Q: How can a binder grip a mostly helical surface where acidic and basic side chains lie among aromatic rings? Covering a charge costs it water, so the binder has to offer something in return. The target is peroxisomal biogenesis factor 11 from Mucorales, and the binder is a nanobody.

Target: MYISELEGRDKSIKIIQYSFKLLLHYRLVNAKRWSGMVSQFSQTRKILRVGHCLGTLRDMQTSHSLWEWLVLFNTLGNEIGDDIYCFYKMGVVPPRLGKKAELVSIYCWFVGIWIDLHQAVLALQKIKGNDPETNEKRIMAQVSCVKLMMDGIFCTCDILEPSNSAVVQAWSGFFSGCLSGYKLWHKVSKR

Starting nanobody: QVQLVESGGGLVQAGGSLRLSCAASGFTGSIASTHWYRQAPGKEREWVAAIGSLRGTTHYADSVKGRFTISRDNAKNTVYLQMNSLKPEDTAVYYCNVYERPNKGDNDDYWGQGTQVTVSA

The predicted pose of the binder on its target:
Amino acid sequence: MYISELEGRDKSIKIIQYSFKLLLHYRLVNAKRWSGMVSQFSQTRKILRVGHCLGTLRDMQTSHSLWEWLVLFNTLGNEIGDDIYCFYKMGVVPPRLGKKAELVSIYCWFVGIWIDLHQAVLALQKIKGNDPETNEKRIMAQVSCVKLMMDGIFCTCDILEPSNSAVVQAWSGFFSGCLSGYKLWHKVSKR
Amino acid sequence: QVQLVESGGGLVQAGGSLRLSCAASGFTGSIASTHWYRQAPGKEREWVAAIGSLRGTTHYADSVKGRFTISRDNAKNTVYLQMNSLKPEDTAVYYCNVYERPNKGDNDDYWGQGTQVTVSA
């Protein structure tokens, strides 16, 4: 219950944040007035995301296969790196450590997206049938694939640094937020 | 409090050179990329150049390739635009646009106030 409320706030803030980033990019709103709000939302989301590595550490106590260990270590690198970077952004961690943590987190996230996307595509291909329950499951799997593609596009821009990264990341971040929010809403509504 | 200060603008004769600076302060995190834009009176804002922080990748608009060079001094958190062989067509207000990575998967942008560059015939 409480964790679901935190995730819901994070996703809602992301959707609002990226909506205004798109408006600011196309100069449809006053930058002086609204850019401060976008920055404050980024700071709020930073705090809400801290501590995800604890769940990963718990999961490591039950995993048994070599592949599962490799995936968990990659996930841990992503989450610990993200937390260290978050503390660097708060001013607690030295810049050298924060920058290394950022690099580790971004590359681990990139690897994890591809692993998750591969698995999501395989899962989607196995869904057969046309009854309402199966169709709902197919739609959720499709939403998961698209969300992962949006994250992959966003992460690729961080790594490859194309000239149009601002526009691409604003749109991919927006769609990723919307799709994540839809998935969370659907999950909570089925409860 | 994030602030961007552009400097180095001014009046220069055609064929001359100027070096613009974009000094960033108040950032608590990594700068992901920095872009230069320009806007001549009565015209739309035009993208000029960009530099990424992770790989140092540089990009230029076709109108300035070979004449302008973008570079970064990470120690000073400052991005430079070296403008050589200036033409009257380069006359515009030049804006610095900096993208901060506050969180993994996020990218926040900031704009400077602009610096005037005037190239006389």

A: All structures and outcomes here are model predictions, not measurements. Numbering runs sequentially along each chain, without an antibody scheme. Each step swaps binder residues in the parent, the best design so far, and is judged against it.

Q: What comes of G52T with L54M, in CDR2?

A: The pair is disfavored by the calculation. In the parent, G52 grazes target E161, while L54 rests against target L103 and hydrogen-bonds through its backbone to E161. The variant has no reliable pose, so the cause is unclear.

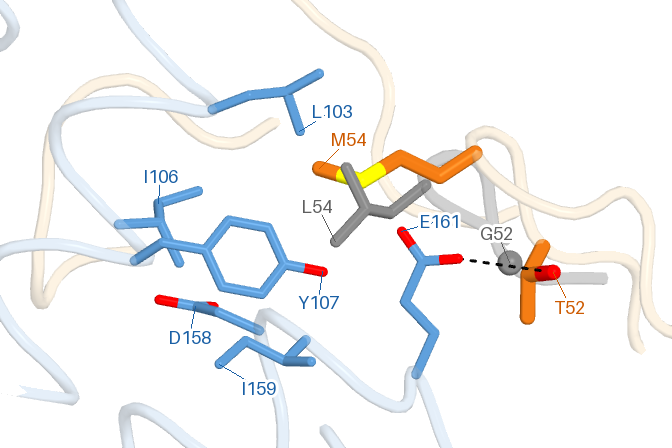
G52T and L54M near target L103 and E161, with old side chains gray, new ones orange and target residues blue. These views use one predicted model apiece and draw its polar contacts as dashes; the text counts only contacts that most of the models share.

Q: And R55T in CDR2 with P102Y in CDR3?

A: The calculation disfavors them too. R55 hydrogen-bonds to target L160 and E161, whereas P102 only brushes the target. The replacements cannot be placed with confidence, and neither can be singled out.

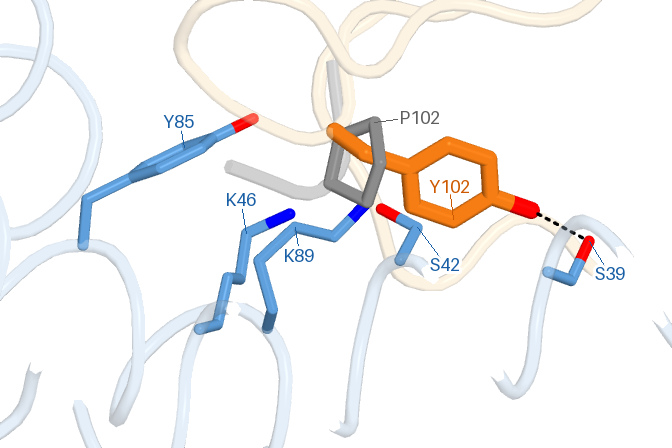
P102Y beside target S42, K46, Y85 and K89.

Q: What about A32H in CDR1 with R55N?

A: This step is favored and becomes the parent. A32 hardly reaches target E161, but histidine lies against it and hydrogen-bonds to target S165 and the C157 backbone. N55 keeps a backbone bond to E161 while losing arginine's other contacts. A ring that both donates and accepts hydrogen bonds plausibly suits this polar patch, though the pose also shifts and the swaps share the credit.

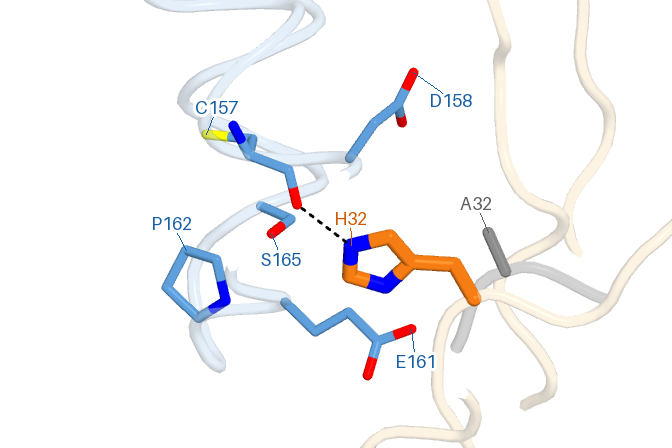
A32H among target C157, E161 and S165.

Q: Suppose N55R comes with K104H, in CDR3?

A: That is disfavored. Position 55 keeps its backbone bond to target E161. K104 forms a salt bridge with target D82 and hydrogen bonds to N78 and S105, while histidine retains only the packing against R49 and W109. Being shorter and mostly neutral, it probably cannot replace lysine's charged tip.

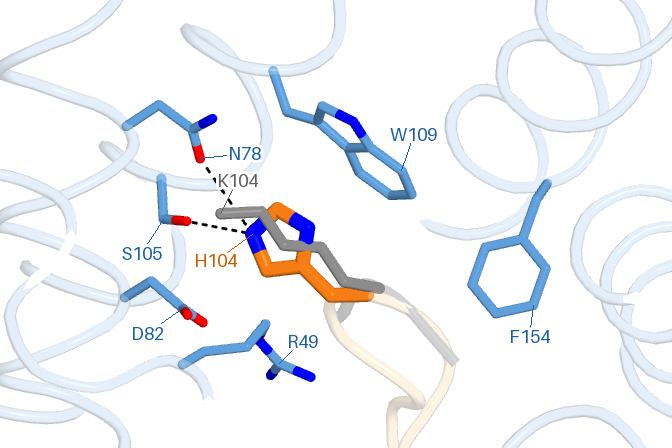
K104H near target N78, D82, S105 and W109.

Q: How does P102Y fare alone?

A: It is disfavored by the calculation. In this parent, proline sits against target F154 and Q169. Tyrosine may crowd that spot or loosen the loop, but there is no dependable pose to check.

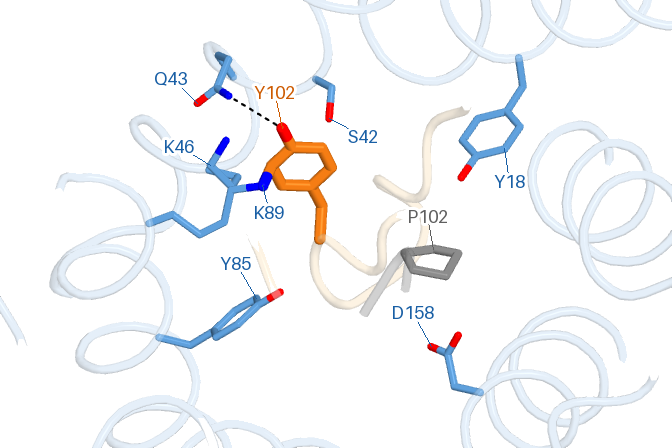
P102Y with target S42, K46, Y85 and K89.

Q: What if N55R accompanies N103F, in CDR3?

A: The result is disfavored. Position 55 again holds its backbone bond. N103's backbone bond to target D158 gives way to phenylalanine packing against D82, Y85, S105 and I106. Meanwhile binder K104 loses its D82 salt bridge and S105 bond, suggesting that the ring intrudes on its neighbor's site.

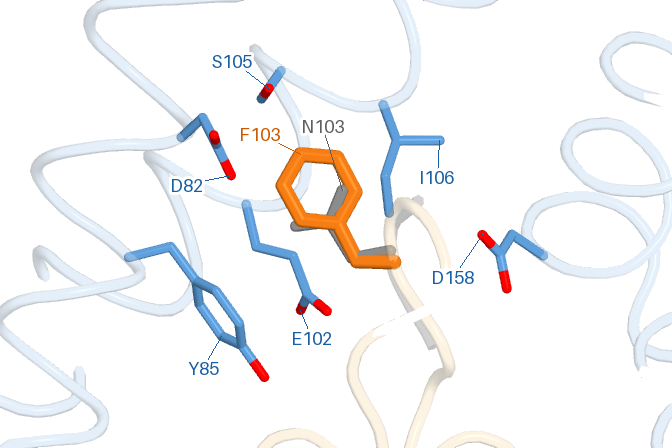
N103F among target D82, Y85, S105 and I106.

Q: And P102Y together with D106Y, both in CDR3?

A: The calculation favors this pair, and both carry forward. D106 contacts target S42 and K46 and forms a salt bridge with R49. Y106 instead spreads across Q17, Y18, K21, V38 and S42, with a backbone bond to Y18. Position 102 trades target F154 and Q169 for S42 and K89. Since P102Y alone is disfavored on the same parent, D106Y makes the difference here, probably through its broad ring contact.

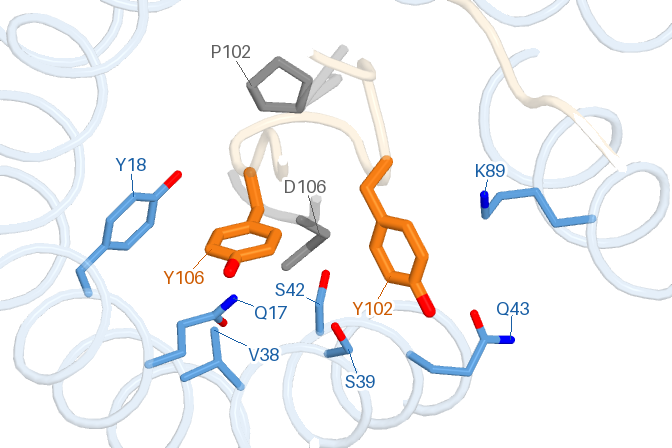
D106Y and P102Y with target Q17, Y18, V38, S42 and K89.

Q: Where do the CDR3 swaps Y99R and N103S lead?

A: To a strongly disfavored design. Y99 lies along target S165, A166 and Q169, hydrogen-bonding to Q169, and N103 now bonds to target S42 and leans on K46. Losing the ring's packing may matter, but no trustworthy pose emerges.

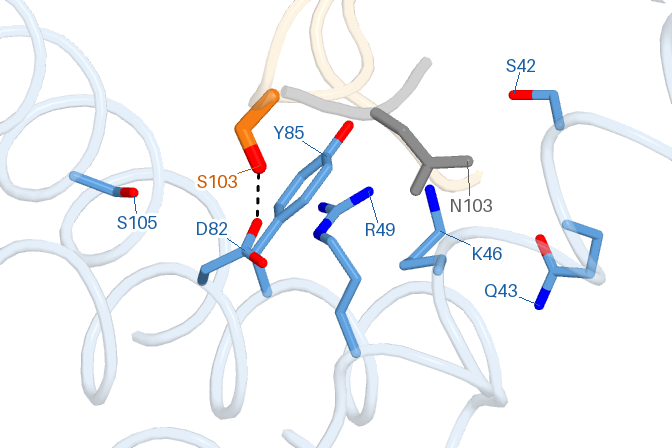
N103S near target S42, K46 and R49.

Q: What about H32Y in CDR1 and H59F in CDR2?

A: They are heavily disfavored. H32 has its bonds to target C157 and S165, and H59 touches target S163. Tyrosine is unlikely to reproduce histidine's bonding geometry, although the variant's placement is too uncertain to show this.

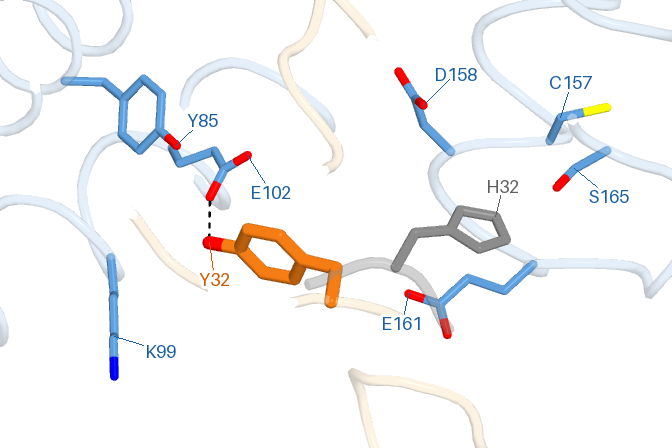
H32Y beside target C157, D158, E161 and S165.

Q: And H32G with K104H?

A: Disfavored by the calculation. Glycine keeps none of H32's contacts as a steady interaction. H104 still bonds to target N78 and touches D82, but lacks the salt bridge and the W109 contact. Binder S30 also loses its backbone bond to target Y85. Any of these losses could contribute.

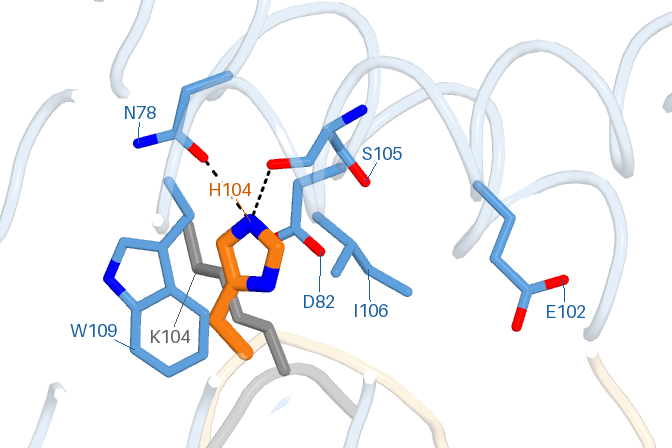
K104H among target N78, D82 and W109.

Q: How do G29Q and S30Q do in CDR1?

A: The calculation strongly disfavors them. G29 skims target Y85, Y88, K89 and K99, and S30 nestles against Y85 with a backbone hydrogen bond. Two glutamines may be too bulky for so close an approach, but without a credible pose that remains a guess.

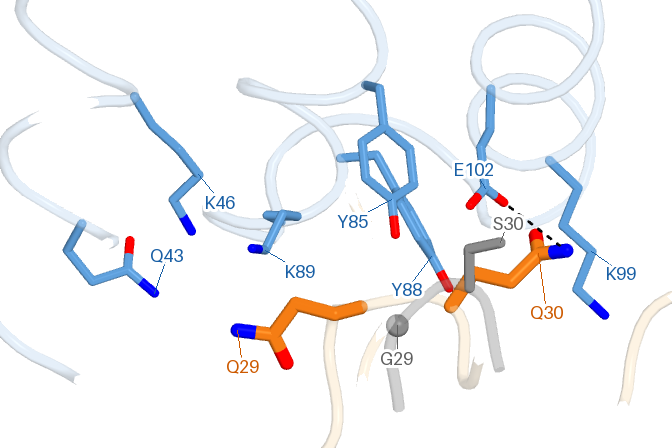
G29Q and S30Q near target Y85, Y88, K89 and E102.

Q: What happens with N103F by itself?

A: It is favored and joins the parent. Asparagine's hydrogen bonds to target S42 go, and the ring settles against R45, K46 and R49. These basic residues have long hydrocarbon stems that an aromatic face can cover. Earlier, on another parent and alongside N55R, F103 sits by D82 instead, so its value appears to depend on context. Elsewhere, binder E44 gains a salt bridge with target R27, and binder D109 loses one with K21.

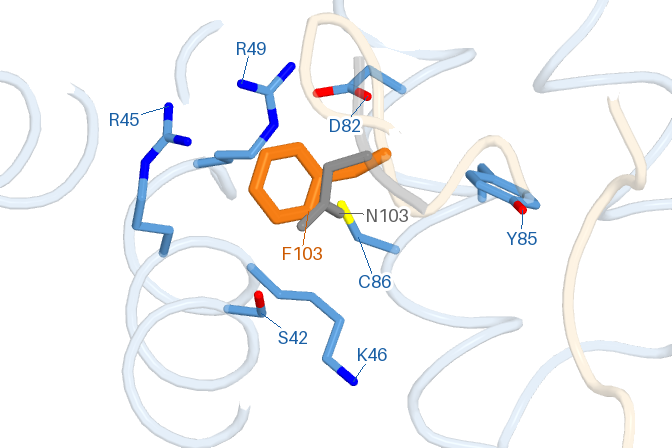
N103F beside target R45, K46 and R49.

Q: What of S30T in CDR1 with G105Y in CDR3?

A: This step is disfavored by a wide margin. T30 keeps serine's hydrogen bonds to target Y85 and E102. Y105 keeps glycine's backbone bond to target Y18, adds bonds to D151 and S176, and packs widely, including against K14, W109 and F154. Binder R101 changes salt-bridge partners, while Y102 and F103 each lose a contact. The contacts do not explain so large a drop; perhaps the loop needs glycine's flexibility.

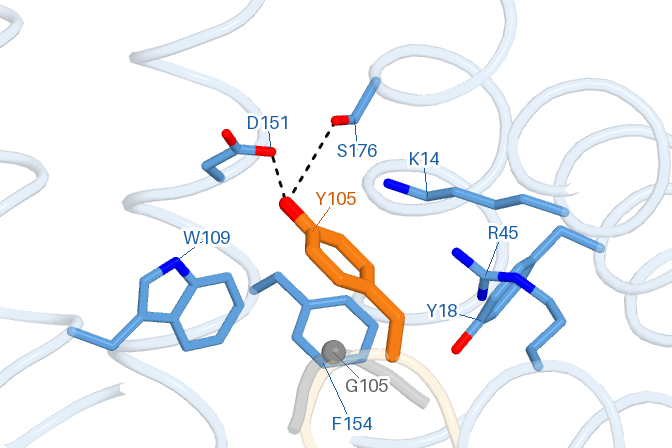
G105Y among target K14, Y18, W109, D151, F154 and S176.

Q: How do N55R and K104H fare on this parent?

A: Here they are strongly disfavored. N55 scarcely meets target E161, whereas R55 makes a backbone bond to it and touches L160. H104 lies against target R49 and W109 but gives up lysine's contacts with N78 and D82. Binder Y102, F103 and Y106 each shed a contact, so losses along CDR3 may outweigh the CDR2 gains.

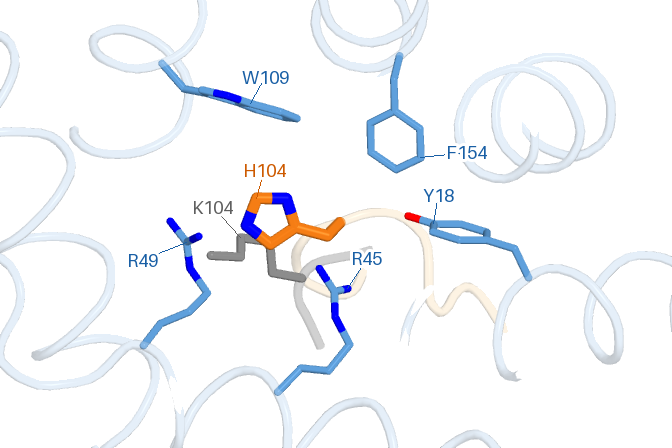
K104H near target R45, R49 and W109, with the old binder laid onto the new pose.

Q: And K104H with Y110T, at the end of CDR3?

A: The calculation disfavors that sharply. Y110 has no lasting target contact in the parent, while K104 reaches target N78, D82 and W109. The variant has no reliable pose. Every design with K104H so far is disfavored, which casts suspicion on it, though it always has a companion swap.

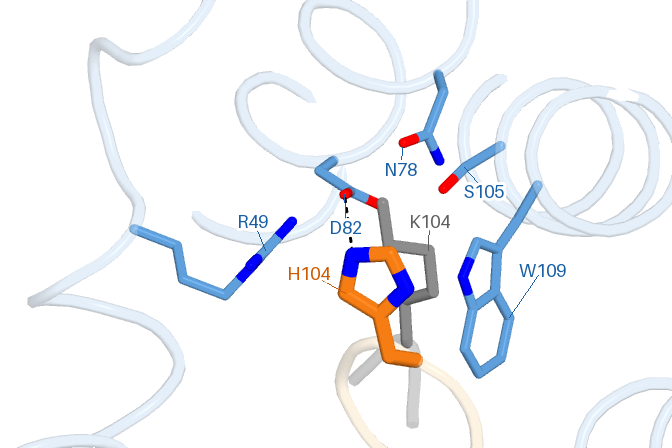
K104H with target R49, N78, D82 and W109.

Q: What about A50I in CDR2 with N107D in CDR3?

A: They are strongly disfavored. A50 just reaches target S163. N107 hydrogen-bonds to target D158 and Q169, touches F154 and makes a backbone bond to K21. Aspartate would replace a donor with a negative charge beside D158, a plausible penalty, though the variant cannot be confidently positioned.

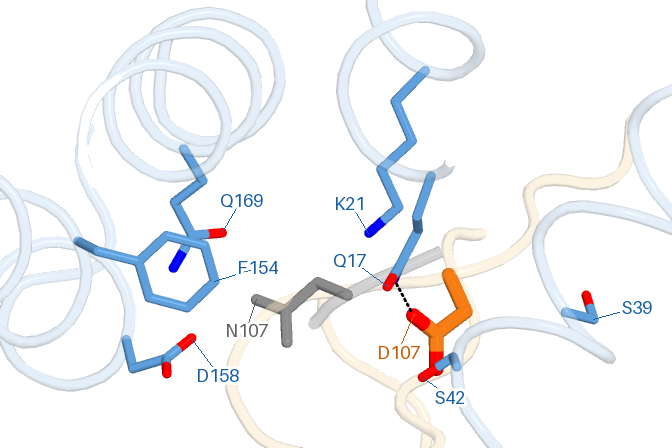
N107D near target K21, F154, D158 and Q169.

Q: How does Y102D do alone?

A: It is heavily disfavored by the calculation. Tyrosine rests against target S42 and K89; aspartate hydrogen-bonds to S42 and forms salt bridges with K46 and K89. Those pairs may not repay the cost of dehydrating the charges and losing the ring. Binder F103 also loses target R45, and the bridge from binder E44 to R27 goes.

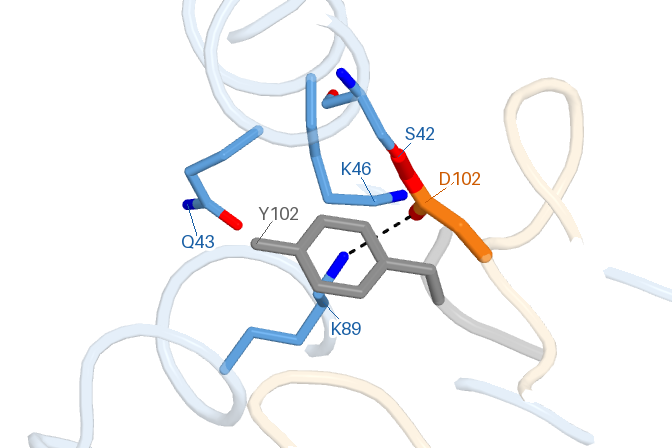
Y102D beside target S42, K46 and K89.

Q: And F103G?

A: The calculation strongly disfavors it. The ring's packing against target R45, K46 and R49 gives way to glancing contacts with K46, Y85 and D158, and binder Y106 loses target Q17 and K21. This suggests that phenylalanine both covers the basic patch and steadies the loop.

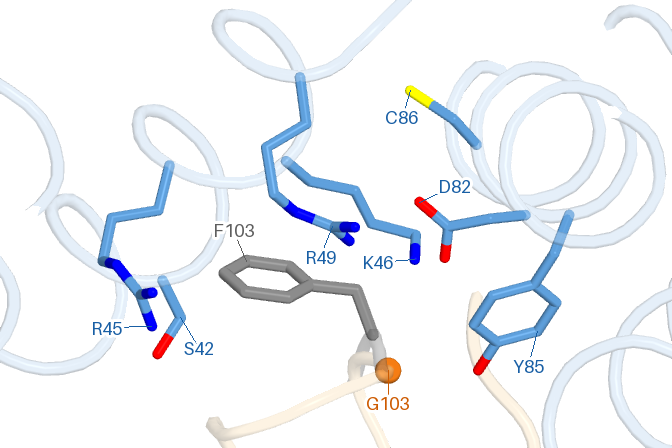
F103G near target R45, K46 and R49.

Q: Which design comes out best overall?

A: The one carrying A32H, R55N, P102Y, N103F and D106Y. It is strongly favored over the start, and its predicted interface is moderately confident.

Its sequence: QVQLVESGGGLVQAGGSLRLSCAASGFTGSIHSTHWYRQAPGKEREWVAAIGSLNGTTHYADSVKGRFTISRDNAKNTVYLQMNSLKPEDTAVYYCNVYERYFKGYNDDYWGQGTQVTVSA

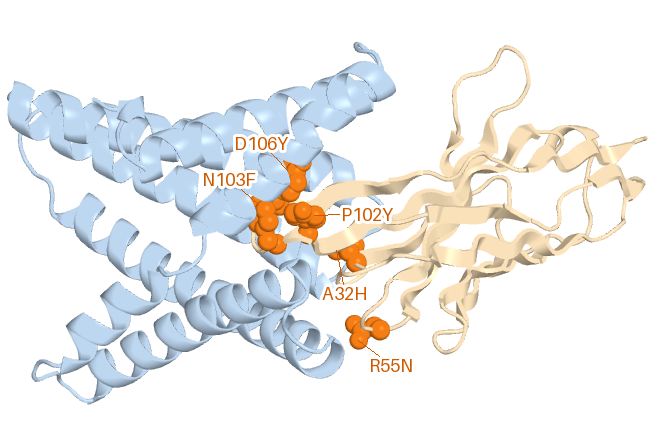
The final complex, with the target pale blue, the binder pale orange and side chains that differ from the start as orange spheres.

Q: So what does this target want from a binder?

A: The predictions favor a CDR3 that lays aromatic rings over the target's basic side chains: Y102 against K89, F103 across R45, K46 and R49, and Y106 by Y18 and K21. These seem to work as a set, since Y102 and F103 both appear in disfavored designs that lack Y106. Around them, the favored binder keeps lysine at 104 toward target N78 and D82, glycine at 105, a neutral amide at 107 beside target D158, and tyrosine at 99 along target A166 and Q169. In CDR1 it has small residues at 29 and 30 and a hydrogen-bonding histidine at 32, though these preferences rest on paired swaps.

The predictions argue against removing the ring at 103 or trading the one at 102 for an acid and, less directly, against histidine at 104 or bulk at 105. Extra salt bridges or contacts are not enough for a swap to be favored when neighboring residues lose their packing.